Interviewer: The target is a nucleotidyltransferase substrate binding protein of the HI0074 family, from bacteria, and the stretch used here may be one domain of it. What does the binding site look like? The sequences first.

Target: MIDPIPRWAYRFDNYHRALILLEEAINLDRPLSQLEKEGLIQRFEYTMELAWKTLKDYLESEGLVLEPITPRTIIRSAFEARIIHQGDTWQQALDARNRMAHTYNLATFERVLTEIRDHYFTAFKELDEFLAPRRLEIDPP

Starting nanobody, 115 residues: EVQLVESGGGLVQTGDSLRLSCAASGSRFDVLLEAWFRQAPGKQRELVARVTSPNWFDYADFAKVRFTISRDTAKQTVYLQMSSLRPEDTAVYYCAVNVNFRSYWGQGTQVTVSS

Folding the sequences together gives this model.
Amino acid sequence: MIDPIPRWAYRFDNYHRALILLEEAINLDRPLSQLEKEGLIQRFEYTMELAWKTLKDYLESEGLVLEPITPRTIIRSAFEARIIHQGDTWQQALDARNRMAHTYNLATFERVLTEIRDHYFTAFKELDEFLAPRRLEIDPP
Amino acid sequence: EVQLVESGGGLVQTGDSLRLSCAASGSRFDVLLEAWFRQAPGKQRELVARVTSPNWFDYADFAKVRFTISRDTAKQTVYLQMSSLRPEDTAVYYCAVNVNFRSYWGQGTQVTVSS
């Protein structure tokens, strides 16, 4: 009988895929059209959503009791557990996601795009680096 | 289903180099994550190196200078080039991949580094 994989592992696989797509958009070797900028922001928002939900499930799998369950408290708990190291960057990424959900301000778009490239993507990649070996261990030989 | 076969291990002397190979068989697939792990007697298994599509590389601290992970997509093979080997590198080395929400592991190849 094969045990089902934990939910955090399933969410991590989706997070990893989302992160690859976000990097693809960041690394386009040309100026982005407005539609492409909007697409990059949507990939960032989806990646951020998967990040905190993966962290929630992982922390619960490690036996932590999480109250209250909000993106900010989950990010703080992950920092305290030394799963992530750039606590301020993660809180800023959450702020950026929340602002972008309802704005069409072009200057705000350009600022967030720069922050994603310069700061947020690196933080997301560090989380991937922490979880990836643990994900592979779910189905050991 | 994916099957992995490691090869290239053996007994070597301190300072030698070895190249480990991990050949995948079965259906062709888009592999999201490929890694090498090692396990020394009495120790927990630990990551050595990984590569992610498209080309993210990550190495354990002990491996950053002396080891290189690479892949040949046409041959469905991932490699671990190990240089300046030391007795503490003695372990069973395992290849692992993540495909379609599943992890697959090889049976391992023994590397032994004598003084």
């Amino acid at each position: 009988m094969i045990d089902p994989i934990p939910r955090w592992a399933y969410r991590f696989d989706n997070y990893h895929r989302a992160l690859i797509l976000l990097e693809e958009a960041i690394n386009l070797d040309r100026p982005l059209s407005q539609l492409e900028k909007e697409g990059l922001i949507q990939r960032f928002e989806y990646t951020m959503e998967l990040a905190w939900k993966t962290l929630k499930d992982y922390l619960e799998s490690e036996g932590l009791v999480l109250e209250p369950i909000t993106p900010r408290t989950i990010i703080r708990s992950a920092f305290e557990a030394r799963i992530i190291h750039q606590g301020d960057t993660w809180q800023q990424a959450l702020d950026a996601r929340n602002r972008m959900a309802h704005t069409y301000n072009l200057a705000t778009f350009e600022r967030v795009l720069t922050e994603i490239r310069d700061h947020y993507f690196t933080a997301f990649k560090e989380l991937d680096e922490f979880l990836a070996p643990r994900r592979l261990e779910i189905d050991p030989p | 289903e994916v099957q992995l076969v490691e090869s290239g291990g053996g007994l070597v002397q301190t300072g030698d180099s070895l190249r480990l190979s991990c050949a995948a068989s079965g259906s062709r697939f888009d592999v999201l994550l490929e890694a090498w792990f090692r396990q020394a007697p009495g120790k927990q298994r630990e990551l050595v190196a990984r590569v992610t599509s498209p080309n993210w590389f990550d190495y354990a601290d002990f491996a950053k200078v002396r080891f290189t992970i690479s892949r040949d997509t046409a041959k469905q093979t991932v490699y671990l080039q190990m240089s300046s080997l030391r007795p503490e590198d003695t372990a069973v080395y395992y290849c692992a991949v993540n495909v379609n929400f599943r992890s697959y592991w090889g049976q391992g190849t023994q590397v032994t580094v004598s003084s």

Designer: The site is mostly helical, with a loop near the target's C-terminal end. It mixes oily residues (Leu19, Ala132, Leu136) with charged ones: Asp13, Glu23, Asp128, Glu129 and Glu137 are acidic, Arg17, Lys125 and Arg135 basic. In the starting model, the nanobody's three binding loops (CDR1 to CDR3) and part of its framework cover this surface. Binder residues are numbered straight along the chain, not by an antibody scheme.

Nothing here has been measured: the structures and the effects of every substitution are computed. Each variant is compared with the parent sequence, meaning the best design so far.

Interviewer: Start with CDR2. The binder's Thr52 sits against the target's His16. What does Thr52→Glu do?

Designer: It is a much poorer predicted binder, so the parent sequence stays. Thr52 is small and uncharged, and it touches His16. With Glu there, the model finds no placement it can trust. A likely reason is charge: Glu brings a negative group to a side of the site that already holds Asp128 and Glu129.

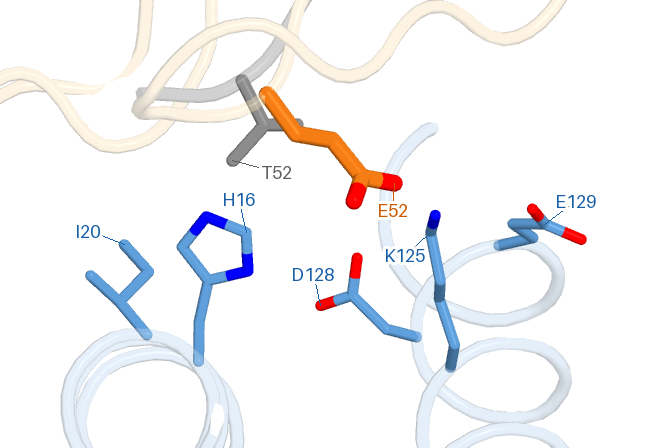
Thr52→Glu laid onto the parent pose, old side chain gray, new one orange, and target residues including His16, Asp128 and Glu129 in blue. Here and below, any dashes link polar atoms that lie close in one sampled model; the description keeps to bonds found in a majority of the models.

Interviewer: Also in CDR2, Trp56 reaches several target residues. What about Trp56→Tyr?

Designer: This variant ranks far lower, and Trp56 is kept. In the parent sequence, Trp56 lies against His16, Leu19, Glu23, Phe121 and Lys125 and hydrogen-bonds to Glu23. The Tyr version has no dependable predicted pose, so its own contacts can't be read. Tyr is aromatic too but smaller, and probably covers less of this broad patch.

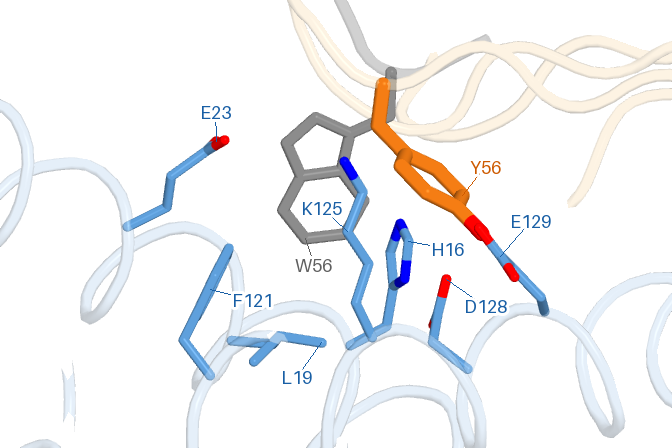
Trp56→Tyr laid onto the parent pose, with His16, Leu19, Glu23 and Lys125 among the target residues drawn.

Interviewer: Over to CDR3, where Ser103 sits by the target's Arg135 and Leu136. How does Ser103→Arg fare?

Designer: It is computed to be strongly unfavorable, and Ser103 remains. Ser103 is compact: it hydrogen-bonds to Arg135 and rests on Leu136. The Arg variant gives no reliable docked position. The simplest inference is that a long, charged side chain is hard to fit where a small polar one sits.

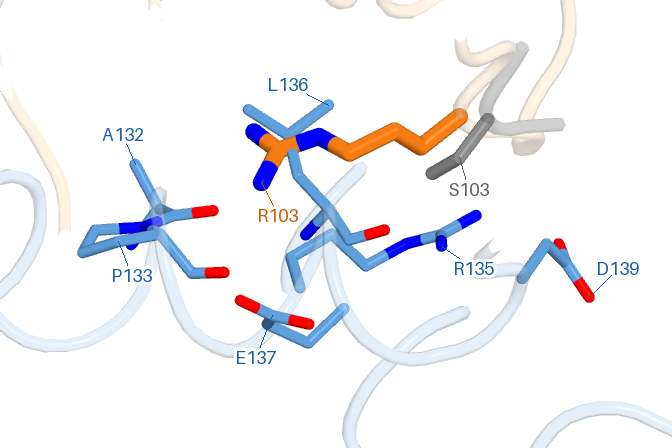
Ser103→Arg laid onto the parent pose, with target residues including Arg135, Leu136 and Asp139.

Interviewer: In CDR1, Leu33 faces the target's Ala132 and Leu136. What happens with Leu33→Phe?

Designer: Predicted binding is greatly improved, and Phe33 is carried forward into the parent sequence. Leu33 touches only Ala132 and Leu136. Phe33 keeps both and adds Phe12 and His16, so the larger aromatic ring plausibly fills more of an oily part of the site. Other contacts shift too: Ser53 gains a hydrogen bond to Glu23, while Trp56 trades its bond to Glu23 for one to Glu129 and Arg50 no longer touches Glu129.

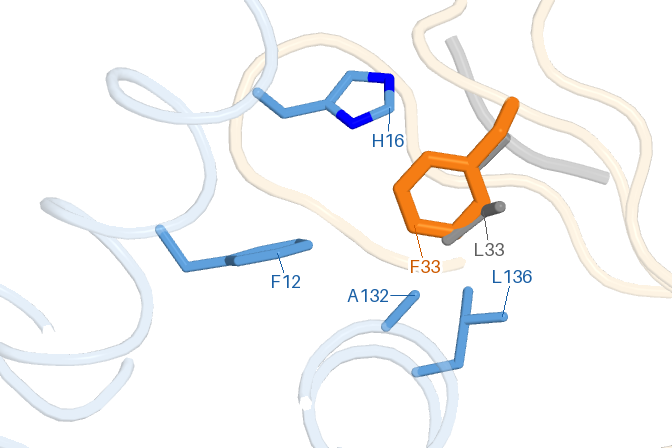
Leu33→Phe beside the target's Phe12, His16, Ala132 and Leu136.

Interviewer: With Phe33 in place, consider Asn98 in CDR3, which hydrogen-bonds to the target's Asp13. What about Asn98→Leu?

Designer: This one is a better predicted binder, and Leu98 joins Phe33 in the parent sequence. The hydrogen bond to Asp13 disappears, and Leu98 lies against Arg135 instead. Perhaps an oily side chain suits this spot better than a polar one, though one contact exchanged for another doesn't fully explain the gain.

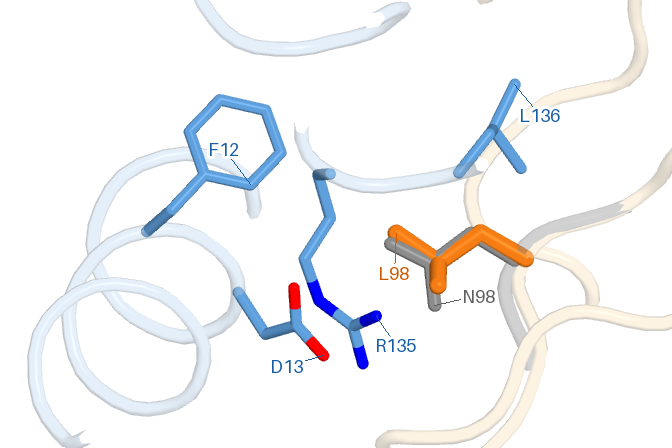
Asn98→Leu near the target's Phe12, Asp13, Arg135 and Leu136.

Interviewer: Back to position 56, now in the updated parent sequence. What does Trp56→Phe do?

Designer: It ranks lower, so Trp56 stays. Here Trp56 touches His16, Leu19, Ile20, Lys125 and Asp128 and hydrogen-bonds to Glu129. Phe56 keeps only Leu19, Ile20 and Lys125. Phe is smaller and has no polar group to make that hydrogen bond, which probably accounts for the loss.

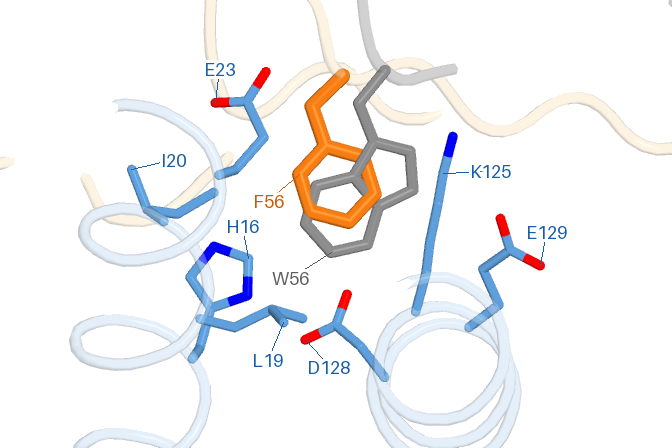
Trp56→Phe, with target residues including His16, Leu19, Lys125, Asp128 and Glu129.

Interviewer: Phe101 in CDR3 lies across the target's Tyr10, Asp13, Asn14 and Arg17. What if the whole side chain goes, with Phe101→Gly?

Designer: Predicted binding is essentially unchanged, and the parent sequence keeps Phe101. All four of those side-chain contacts vanish, yet the backbone hydrogen bond from position 101 to Arg135 survives. That bond may be the part that matters here, but the contacts alone don't show why losing so much packing costs so little.

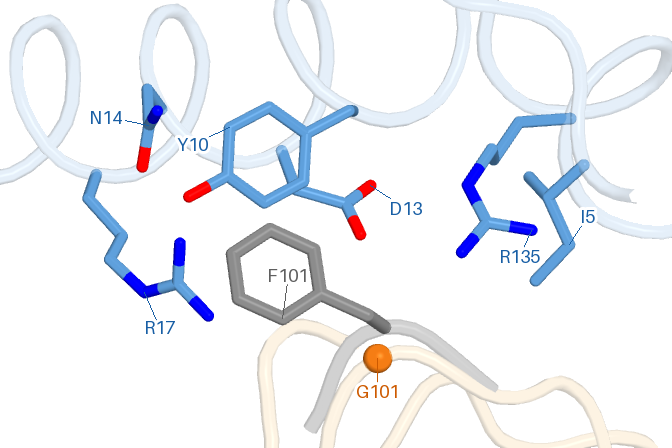
Phe101→Gly, with the target's Tyr10, Asp13, Asn14, Arg17 and Arg135 among the residues drawn.

Interviewer: Position 98 again, where Leu98 now rests on Arg135. What about Leu98→Lys?

Designer: It is a far poorer predicted binder, and Leu98 is retained. The model no longer places the nanobody with any confidence. Lys puts a positive charge where Leu98 was lying against Arg135, itself positive, so repulsion is a reasonable suspect.

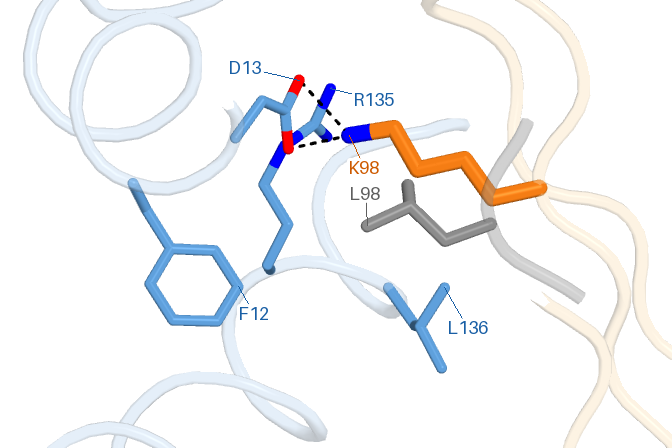
Leu98→Lys near the target's Phe12, Asp13, Arg135 and Leu136.

Interviewer: In CDR2, Asp58 sits close to the target's Glu129, two negative charges side by side. What does Asp58→Asn do?

Designer: It makes no real difference to predicted binding, so Asp58 remains. Asn58 still touches Glu129 without the like charge, and Leu98 picks up a contact with Asp13. Relieving the clash of charges might be expected to help, so that repulsion is probably weak in this model.

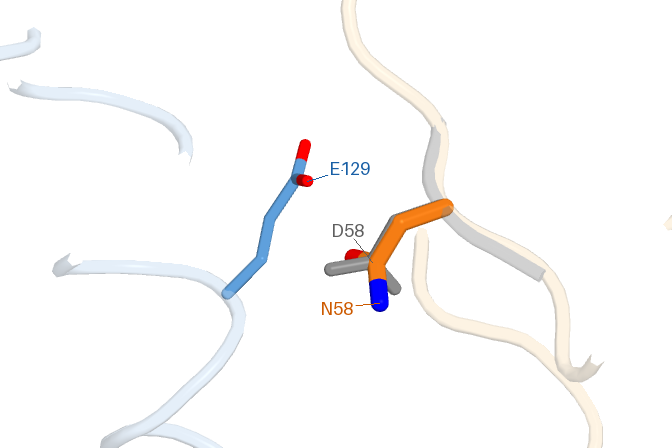
Asp58→Asn beside the target's Glu129.

Interviewer: And Asp30 in CDR1, with Asp30→Glu?

Designer: The variant ranks level with the parent sequence, which carries on as it was. Neither Asp30 nor Glu30 has a steady contact with the target, and both are negatively charged. A flat result is what one would expect from so mild a substitution away from the interface.

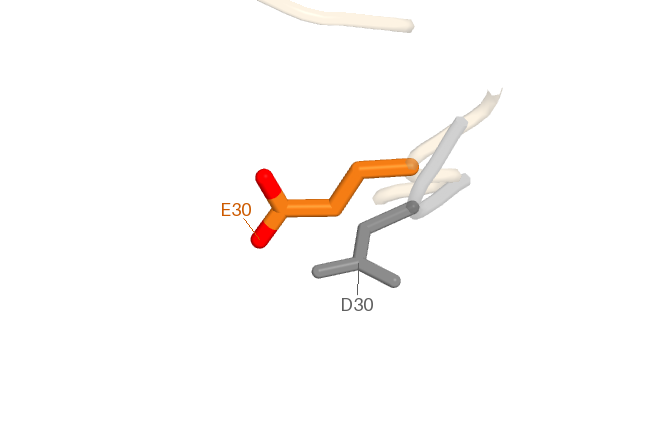
Asp30→Glu, with no target residue close enough to be drawn.

Interviewer: Arg50 in CDR2 forms a salt bridge with the target's Asp128. Does Arg50→Lys, which keeps the charge, behave the same way?

Designer: No, it is computed to be unfavorable, and Arg50 is kept. Lys50 still forms the salt bridge with Asp128 and still touches Ala132. The one listed loss is elsewhere, where Trp56 lets go of Ile20. Arg has a larger charged group than Lys, which may hold this region better, but the contacts explain the drop only in part.

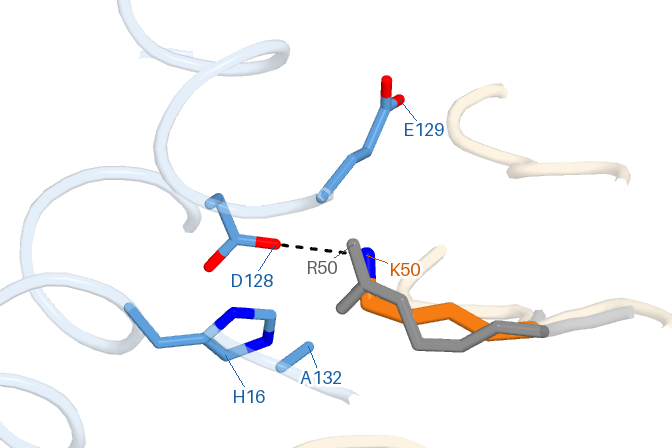
Arg50→Lys near the target's His16, Asp128, Glu129 and Ala132.

Interviewer: Position 58 once more, this time with an oily side chain: Asp58→Met?

Designer: Predicted binding is reduced, so Asp58 stays. Met58 touches Glu129, as Asp58 does, and Leu98 again gains Asp13. Against that, Leu32 loses Arg17 and Trp56 loses Ile20. Since Asn is tolerated here, removing the charge is unlikely to be the problem; an oily chain next to a charged Glu is the likelier one.

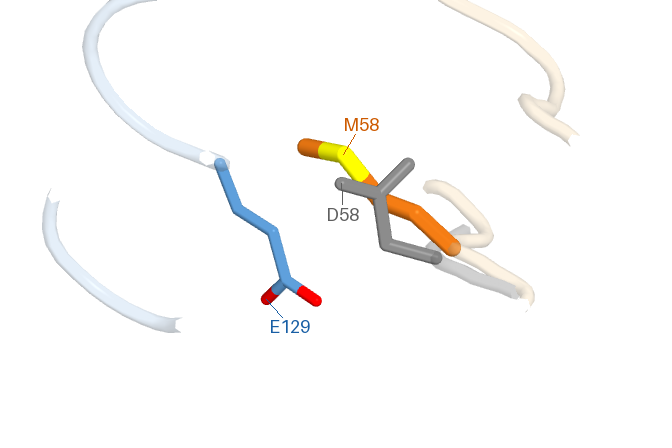
Asp58→Met beside the target's Glu129.

Interviewer: What if position 98 has no side chain at all, with Leu98→Gly?

Designer: This variant ranks far lower, and Leu98 holds its place. No trustworthy pose comes out of the prediction. Gly cannot supply the packing that Leu98 gives against Arg135, and it also makes the loop more flexible; either could contribute.

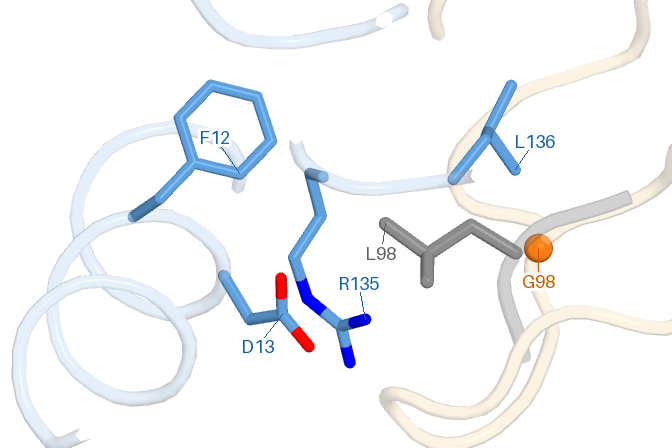
Leu98→Gly laid onto the parent pose, with the target's Phe12, Asp13, Arg135 and Leu136.

Interviewer: Ser103→Arg was first modelled before Phe33 and Leu98 came in. What does it do in the current parent sequence?

Designer: It is again computed to be strongly unfavorable, and Ser103 is kept. This time there is a pose to examine. Ser103 hydrogen-bonds through its side chain to the backbone of Leu136, and through its own backbone to Asp139. Arg103 bonds to the backbones of Leu136 and Ile138 and forms a salt bridge with Asp139. Meanwhile Arg45 loses its salt bridge with Glu137, Thr52 loses Ile20 and Ala96 loses Leu136. The bulky newcomer seems to gain locally at its neighbors' expense.

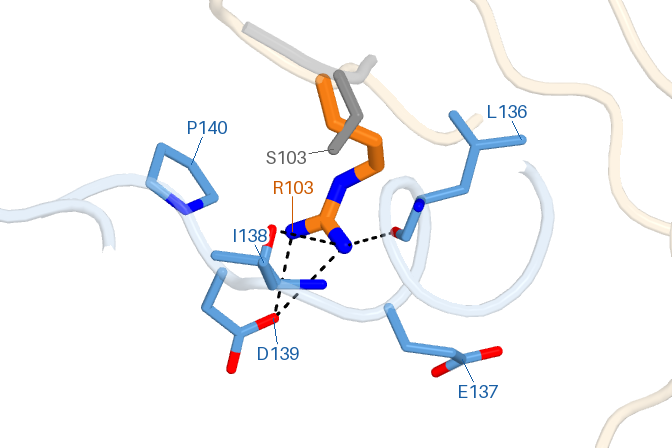
Ser103→Arg in the updated parent sequence, with the target's Leu136, Glu137, Ile138, Asp139 and Pro140.

Interviewer: And Ser103→Lys, the other long basic side chain?

Designer: It is a much poorer predicted binder as well, so Ser103 remains. There is no settled pose from which to read new contacts. Lys is long and charged like Arg, and the same difficulty of size probably applies.

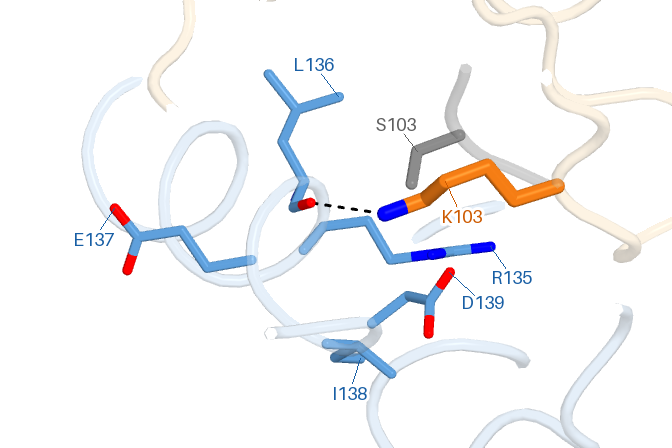
Ser103→Lys, with target residues including Arg135, Leu136, Glu137 and Asp139.

Interviewer: Trp56→Lys swaps the aromatic ring for a positive charge, with the target's Asp128 and Glu129 nearby. How does that rank?

Designer: Far below the parent sequence, which keeps Trp56. The acidic neighbors might seem to welcome Lys, yet the model fails to commit to a binding pose. Lys has no aromatic surface to cover Leu19 and Ile20, and it would sit near the target's own Lys125.

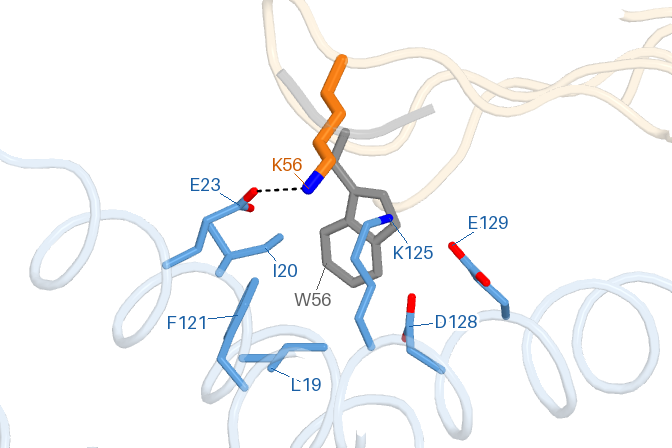
Trp56→Lys, with target residues including Leu19, Ile20, Lys125, Asp128 and Glu129.

Interviewer: In CDR1, Leu32 touches the target's Asp13, His16 and Arg17. What about Leu32→Glu?

Designer: Predicted binding is sharply reduced, and Leu32 stays. Besides those contacts, Leu32 makes a backbone hydrogen bond to His16. With Glu32, no convincing pose remains. Arg17 could in principle attract Glu, but Asp13 would repel it, and the oily packing is gone.

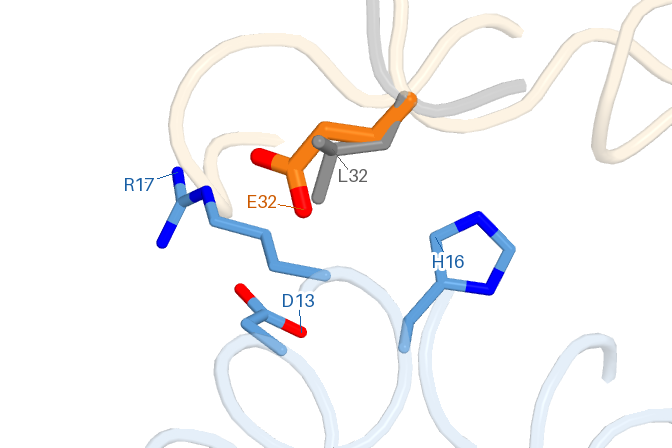
Leu32→Glu laid onto the parent pose, with the target's Asp13, His16 and Arg17.

Interviewer: So which design stands as the overall best?

Designer: The one carrying Leu33→Phe/Asn98→Leu, which ranks far higher than the starting nanobody. Leu33→Phe brings the larger predicted gain, and Asn98→Leu adds to it. The modelled interface is confident, though whether the design binds in reality is unknown.

Final nanobody: EVQLVESGGGLVQTGDSLRLSCAASGSRFDVLFEAWFRQAPGKQRELVARVTSPNWFDYADFAKVRFTISRDTAKQTVYLQMSSLRPEDTAVYYCAVLVNFRSYWGQGTQVTVSS

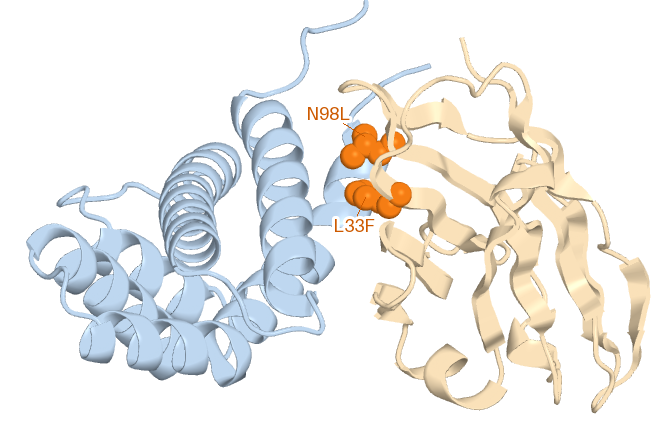
The whole final complex, target pale blue and binder pale orange, with the side chains at the two changed positions, Phe33 and Leu98, as orange spheres.

Interviewer: What, then, does this target want from a binder?

Designer: The predictions favor a large aromatic at position 33, against Phe12, His16, Ala132 and Leu136. They favor Trp at 56, since Tyr, Phe and Lys all rank lower. At 98 they favor oily Leu over Asn, Lys or Gly, even though its listed contacts are few.

Position 32 favors oily Leu over Glu, and 52 favors small, neutral Thr over Glu. Position 103 favors small, polar Ser: Arg fails in both parent sequences, and Lys in the later one. At 50, Arg is preferred to Lys even though both reach Asp128, so matching charge alone is not enough.

Some positions are more forgiving. Position 58 accepts Asp or Asn but not Met, Asp30→Glu changes nothing, and 101 tolerates even Gly, for reasons the contacts leave open. Arg45, with its salt bridge to Glu137, and Trp105, bonded to the backbone of Leu136, also look important in the model, but no substitution tests them.

What to avoid, on these predictions, is added negative charge at 32 or 52, long basic chains at 98 or 103, and anything that shrinks or replaces the Trp at 56.